User: How does this starting minibinder sit on its target, an Hpt domain-containing protein from Pseudomonas viridiflava?

Target: MPVIHLDQSVLATLQEVMEDEYSTLLEVFLQDSEARIVRIRHLMAQLPVDLLEVSMTAHSFKGSCSNMGALRLVELCRELEDRTREQQVQDLAQLLTCV

Starting binder: SADETPAEREERLAKYRRIVGRLFRAFEKLIALFPKKKPDSGDEEIPKEIEALIKQIRALIEKIENKDPDDDLTDPALEFAGLVAQARELVKKL

Folding the sequences together gives this model.
């Protein structure tokens, strides 16, 4: 399970803005994040892997992470998105060499 | 969702309303810092970078208000929080 690490400057500002609803916002984000991680693991376990769906899920998750200042998760989502796009290109190239 | 009970749905919607309601009030406080044109002030009342964020937030609020009440509002609620936080940070630099 990846550790969700939040930027301290983003955290302080979100706490100021949200006041007593900060815990509600954080709860929604953490629950959504867990659901997306579970979703990605499920998609990656399929045969064949639905690379488009993984890429789309990673892209959307990256947006949510960026908005909450979860910068390490942003980088992981970007890497996953990039790798799934590269596999799609490699799969297409392989298909074009088939008889 | 097909596996969501009515009680779970009401809890989810209540969380969205609390988050969005707080953010809307925070946004109202933000724009109150930039009143309409004052007779003796200069030509520019709102820094352009903050003005752009305000426009983005207004567009997002409209999008949220037009969504189906049963829609998953997690992504727009998180985006709203992010934009308001960014605007708050810019105001602190003034």

Reply: Every structure and outcome here is a computational prediction, not an assay measurement. The binder uses helices 1 and 3. Its I19, L23, L78, A81, V84 and A85 cover a hydrophobic patch formed by target L14, V17, M18, L25, V28, F29 and M68. Around them, binder lysines and arginines pair with the target's acidic residues. This design is the current lead.

User: What happens with the binder mutations R18H, V84K and K92I together?

Reply: R18 and K92 form salt bridges with target E21 and E16, and V84 rests on target V17. The mutant is predicted to bind far worse, with no reliable placement on the target. Losing two charge pairs and putting a charge beside a hydrophobic patch could each contribute.

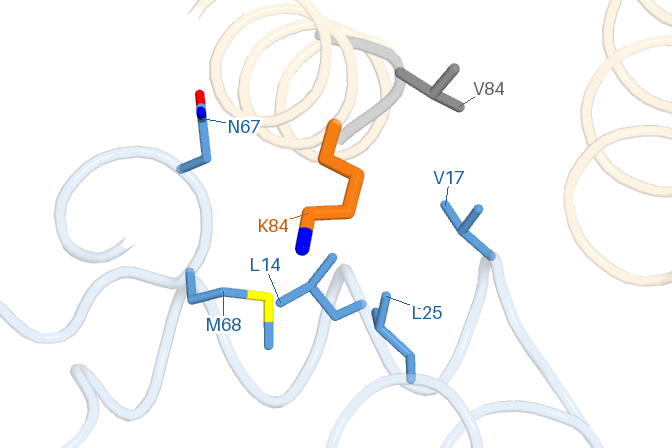
V84K overlaid on the lead's pose near target L14, V17 and L25, with the old side chain gray, the new one orange and target residues blue. In every panel, a dashed line is a polar contact in that particular model; the description keeps to bonds found in a majority of the models.

User: And R22W, A26G and R88E?

Reply: R22 hydrogen-bonds to the backbone of target M18 and pairs with target E19 and D20. A26 grazes target V17, and R88 pairs with target E16. The predicted loss is large, and the pose becomes uncertain. Tryptophan may crowd the loop, glycine may loosen the helix and glutamate may repel target E16, but their effects can't be separated.

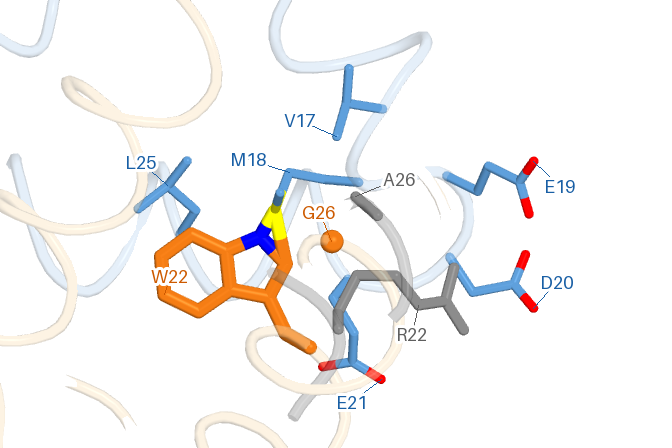
R22W and A26G near target V17, M18, E19 and D20.

User: What about R22Q, K36E and G82S?

Reply: R22 holds the target's acidic loop, K36 has no lasting target contact, and G82 brushes target N67. Predicted binding is about the same, so the lead stays. Q22 gives up the salt bridges but hydrogen-bonds to the backbone of target V17, while S82 hydrogen-bonds to target N67. E36 still makes no steady contact.

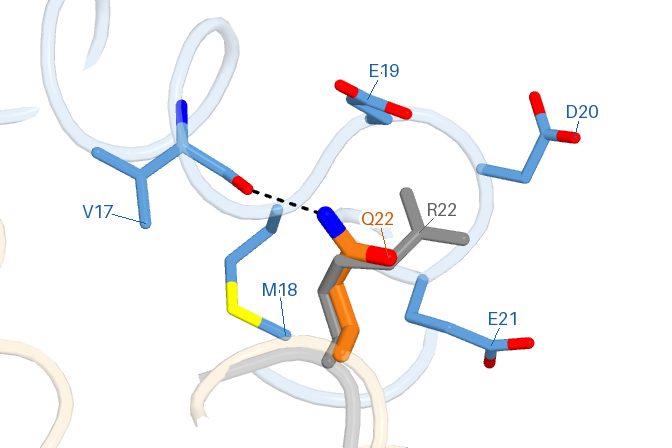
R22Q beside target V17 through E21.

User: How does L78Q fare?

Reply: L78 nestles against target F29 and M68. By the model, this mutant is much less likely to bind, and it finds no convincing pose. Burying an amide against hydrophobic side chains probably costs hydrogen bonds to water without replacing them.

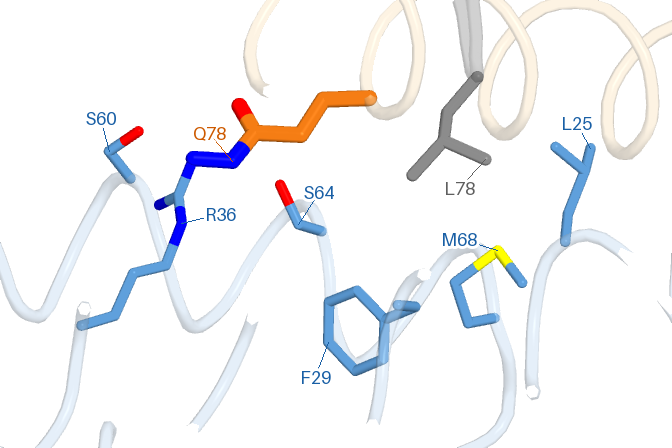
L78Q near target L25, F29 and M68.

User: Suppose R22H, D75H and L78I are combined?

Reply: R22 grips the loop and L78 meets target F29 and M68. D75 pairs with target R36 and hydrogen-bonds to target S64, but lies near the like-charged target D32. The prediction hardly moves. H22 bonds to the backbones of target V17 and M18, H75 keeps only the S64 bond, and I78 adds S64 to leucine's contacts. Gains and losses may cancel, and none of these mutations is kept.

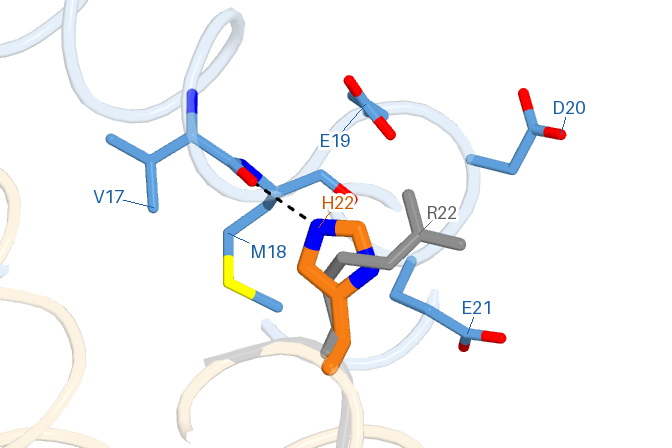
R22H alongside target V17 through E21.

User: What does R22I do?

Reply: It removes the arginine's backbone hydrogen bond and both salt bridges, and the result is a large predicted loss. I22 still touches target M18, E19 and E21, but its side chain cannot hydrogen-bond. Contact alone appears insufficient beside this polar loop.

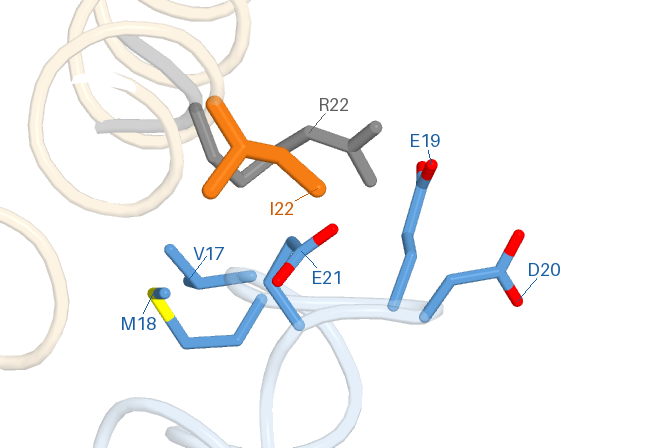
R22I next to target M18, E19 and E21.

User: And R22L?

Reply: The same arginine bonds to the loop are at stake. This mutant is predicted to bind far worse, and has no dependable pose. Leucine suits a helix better than isoleucine does, so the shared problem is probably the missing polar group.

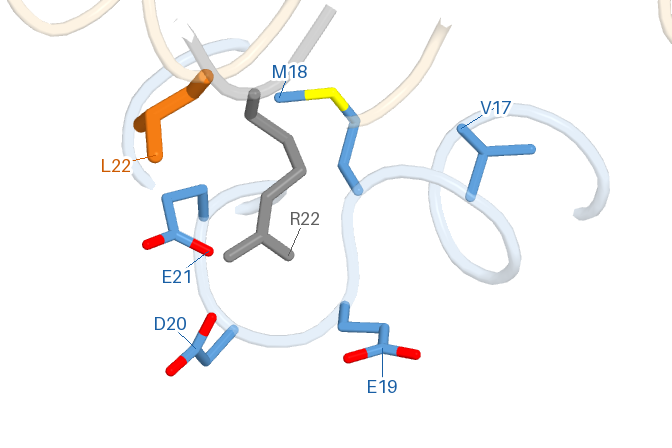
R22L facing target V17 through E21.

User: What about L23I?

Reply: L23 leans on target M18. The model makes this mutant far less likely to bind and cannot place it with confidence. One contact hardly explains so large an effect, though branching near the backbone may spoil the fit or strain the helix.

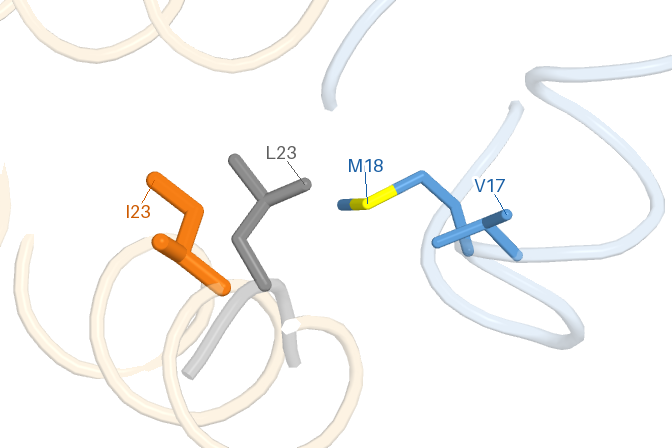
L23I with target V17 and M18.

User: How do D75H, E79Q and V84I work out?

Reply: D75 bonds to target R36 and S64, E79 skims target N67, and V84 touches target V17. There is no appreciable predicted change, so the lead stands. H75 loses both the R36 salt bridge and the repulsion from target D32, possibly an even trade. Q79 and I84 keep the old contacts. Elsewhere, binder E89 and K92 gain hydrogen bonds to target S9 and T13, while R88 loses its pairing with target E16.

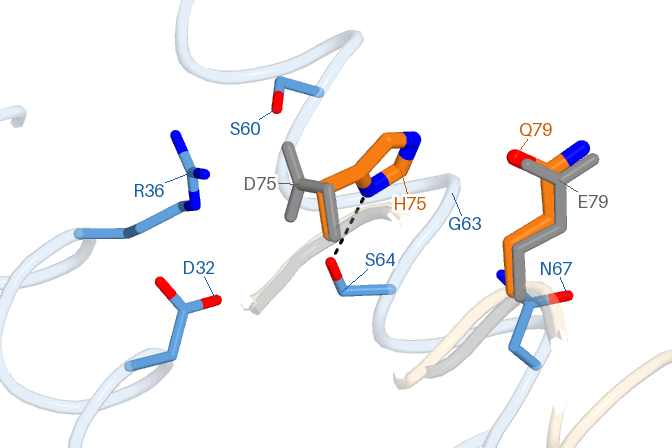
D75H and E79Q near target D32, R36, S64 and N67.

User: And R22Q by itself?

Reply: R22 again starts out bonded to the backbone of target M18 and paired with target E19 and D20. The mutant is predicted to bind better and becomes the current lead. Q22 hydrogen-bonds to the backbone of target V17 and still touches target M18, E19 and E21. A neutral amide may fit this backbone well enough to outweigh the salt bridges. The mutations accompanying it earlier may have masked that gain.

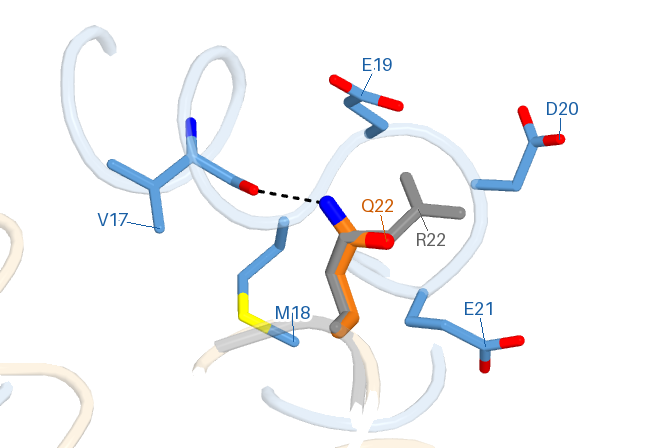
R22Q among target V17, M18, E19 and E21.

User: What does L78Q do in this background?

Reply: L78 still sits against target F29 and M68. Once more the predicted loss is large, with no trustworthy pose. Q22 evidently cannot offset a polar group in this hydrophobic spot.

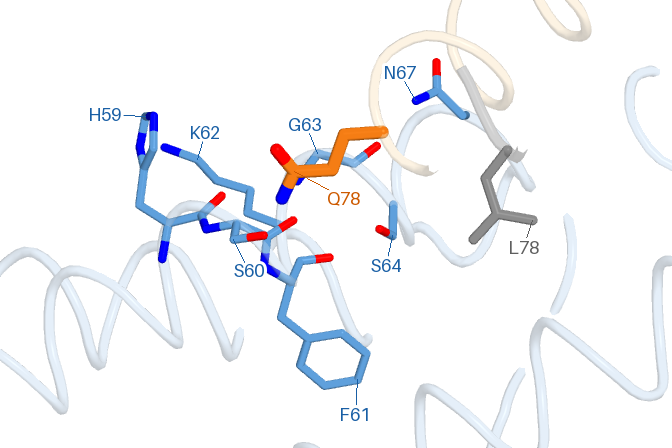
L78Q overlaid on the lead's pose near target S60, S64 and N67.

User: How about R18Y?

Reply: R18 lies along target E21 and forms a salt bridge with it. With tyrosine, the design is much less likely to bind, by the model, and its placement is unclear. The positive charge probably matters, which would also fit the earlier mutant containing R18H.

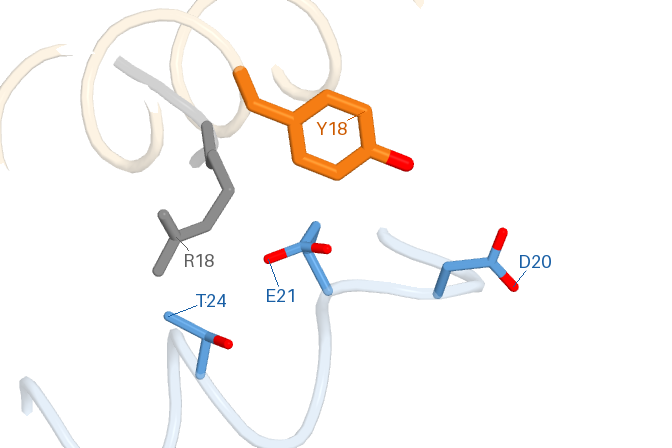
R18Y near target D20, E21 and T24.

User: What happens with L78I alone?

Reply: The leucine's partners are target F29 and M68. Predicted binding stays about level, and the lead keeps leucine. I78 retains both partners and adds target S64, while binder T74 picks up target V28. This site seems to tolerate a change of hydrophobic shape.

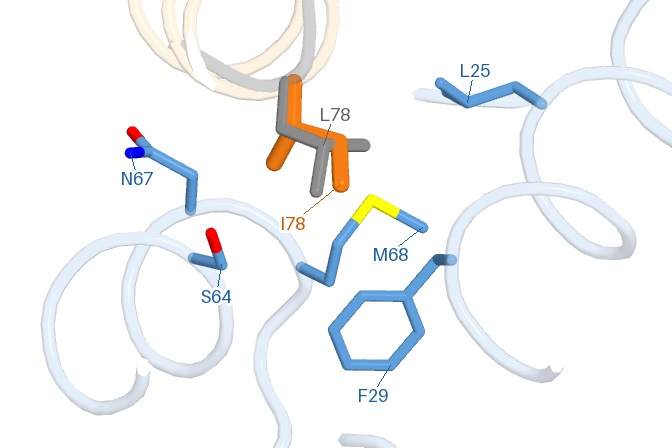
L78I beside target F29, S64 and M68.

User: And Q22H?

Reply: Q22 hydrogen-bonds to the backbone of target V17. The mutant is predicted to bind worse, so glutamine stays. H22 bonds to the backbones of both target V17 and M18, but binder K29 loses its salt bridge with target E19. The rigid ring may shift the loop, at a cost that the extra hydrogen bond doesn't repay.

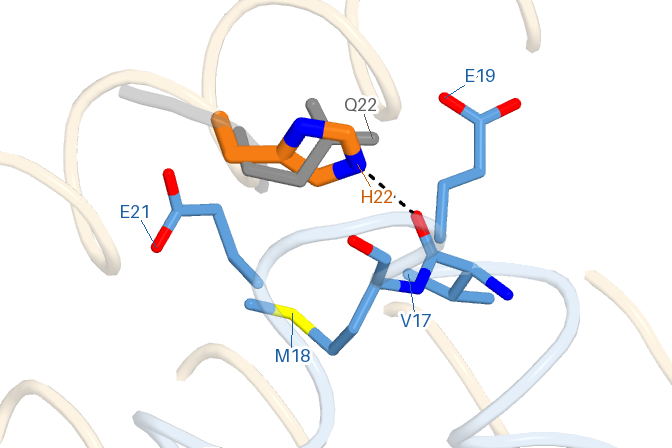
Q22H with target V17, M18, E19 and E21.

User: What about L23V, A81E and G82V?

Reply: L23 touches target M18, A81 faces target L25, and G82 lightly meets target N67. The combination brings a large predicted loss and no settled pose. Valine branches near the backbone, as in L23I, but a charge against target L25 or crowding at binder position 82 could equally be responsible.

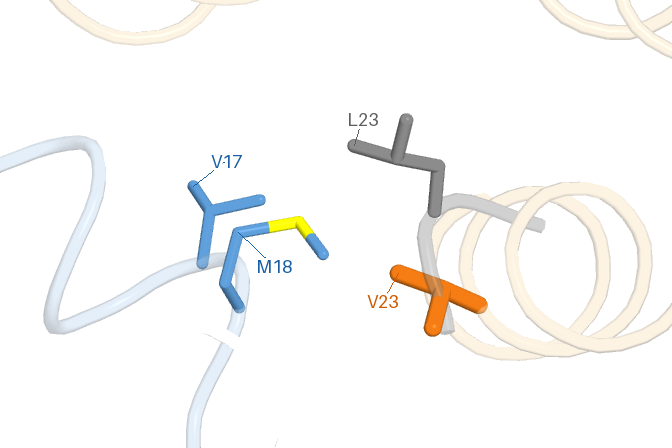
L23V overlaid on the lead's pose beside target V17 and M18.

User: How do Y16N, L78F and G82S fare?

Reply: Binder Y16 rests on target V28, L78 on target F29 and M68, and G82 only just reaches target N67. The mutant is more likely to bind, by the model, and becomes the current lead. F78 keeps leucine's partners and adds target L25, V28, D32 and S64. S82 sits against target N67, while N16 hardly reaches V28. Binder Q22, A81 and A85 lose contact with target E19, L25 and L14, respectively. The ring may fill the hydrophobic site more fully, but no mutant isolates its contribution.

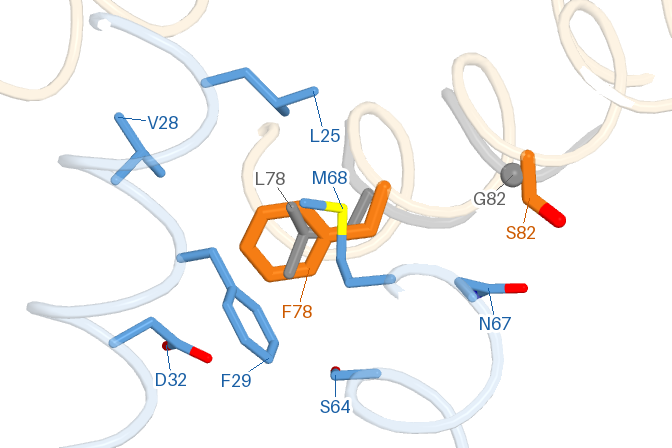
L78F and G82S amid target L25, V28, F29, N67 and M68.

User: Which design comes out best overall?

Reply: The one carrying Y16N, R22Q, L78F and G82S. It is predicted to bind better than the start, with a confidently modelled interface.

Final binder: SADETPAEREERLAKNRRIVGQLFRAFEKLIALFPKKKPDSGDEEIPKEIEALIKQIRALIEKIENKDPDDDLTDPAFEFASLVAQARELVKKL

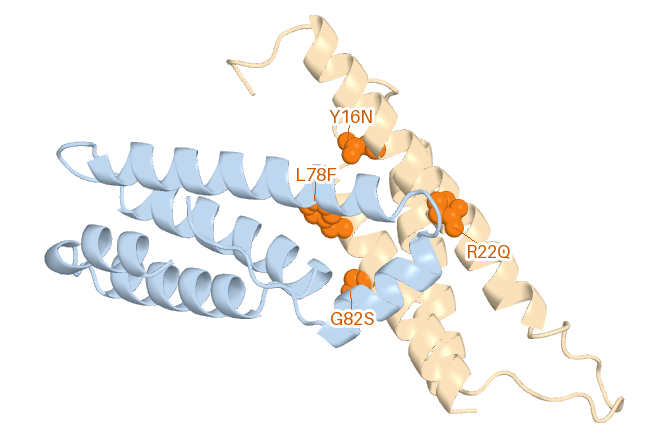
The whole final complex, with the target pale blue, the binder pale orange and side chains that differ from the start as orange spheres.

User: So what does this target want from a binder?

Reply: The predictions favor a hydrophobic center with a polar rim. Binder position 78, over target F29 and M68, needs a hydrophobic side chain: leucine and isoleucine are comparable, and phenylalanine appears in the best design. Leucine is favored at 23, against target M18, with I19 and V84 covering more of the patch.

Binder position 22 favors a side chain that can hydrogen-bond to the target backbone, with glutamine ahead of arginine and histidine. At the rim, R18 is worth keeping opposite target E21. Binder K15, K29, R88 and K92 also pair with target glutamates, and D75 with target R36, though none of these is tested alone.

The predictions argue against glutamine at 78, isoleucine or leucine at 22, isoleucine at 23 and tyrosine at 18. Charges at 81 and 84, facing the hydrophobic patch, are also suspect, but that evidence comes only from combined mutations.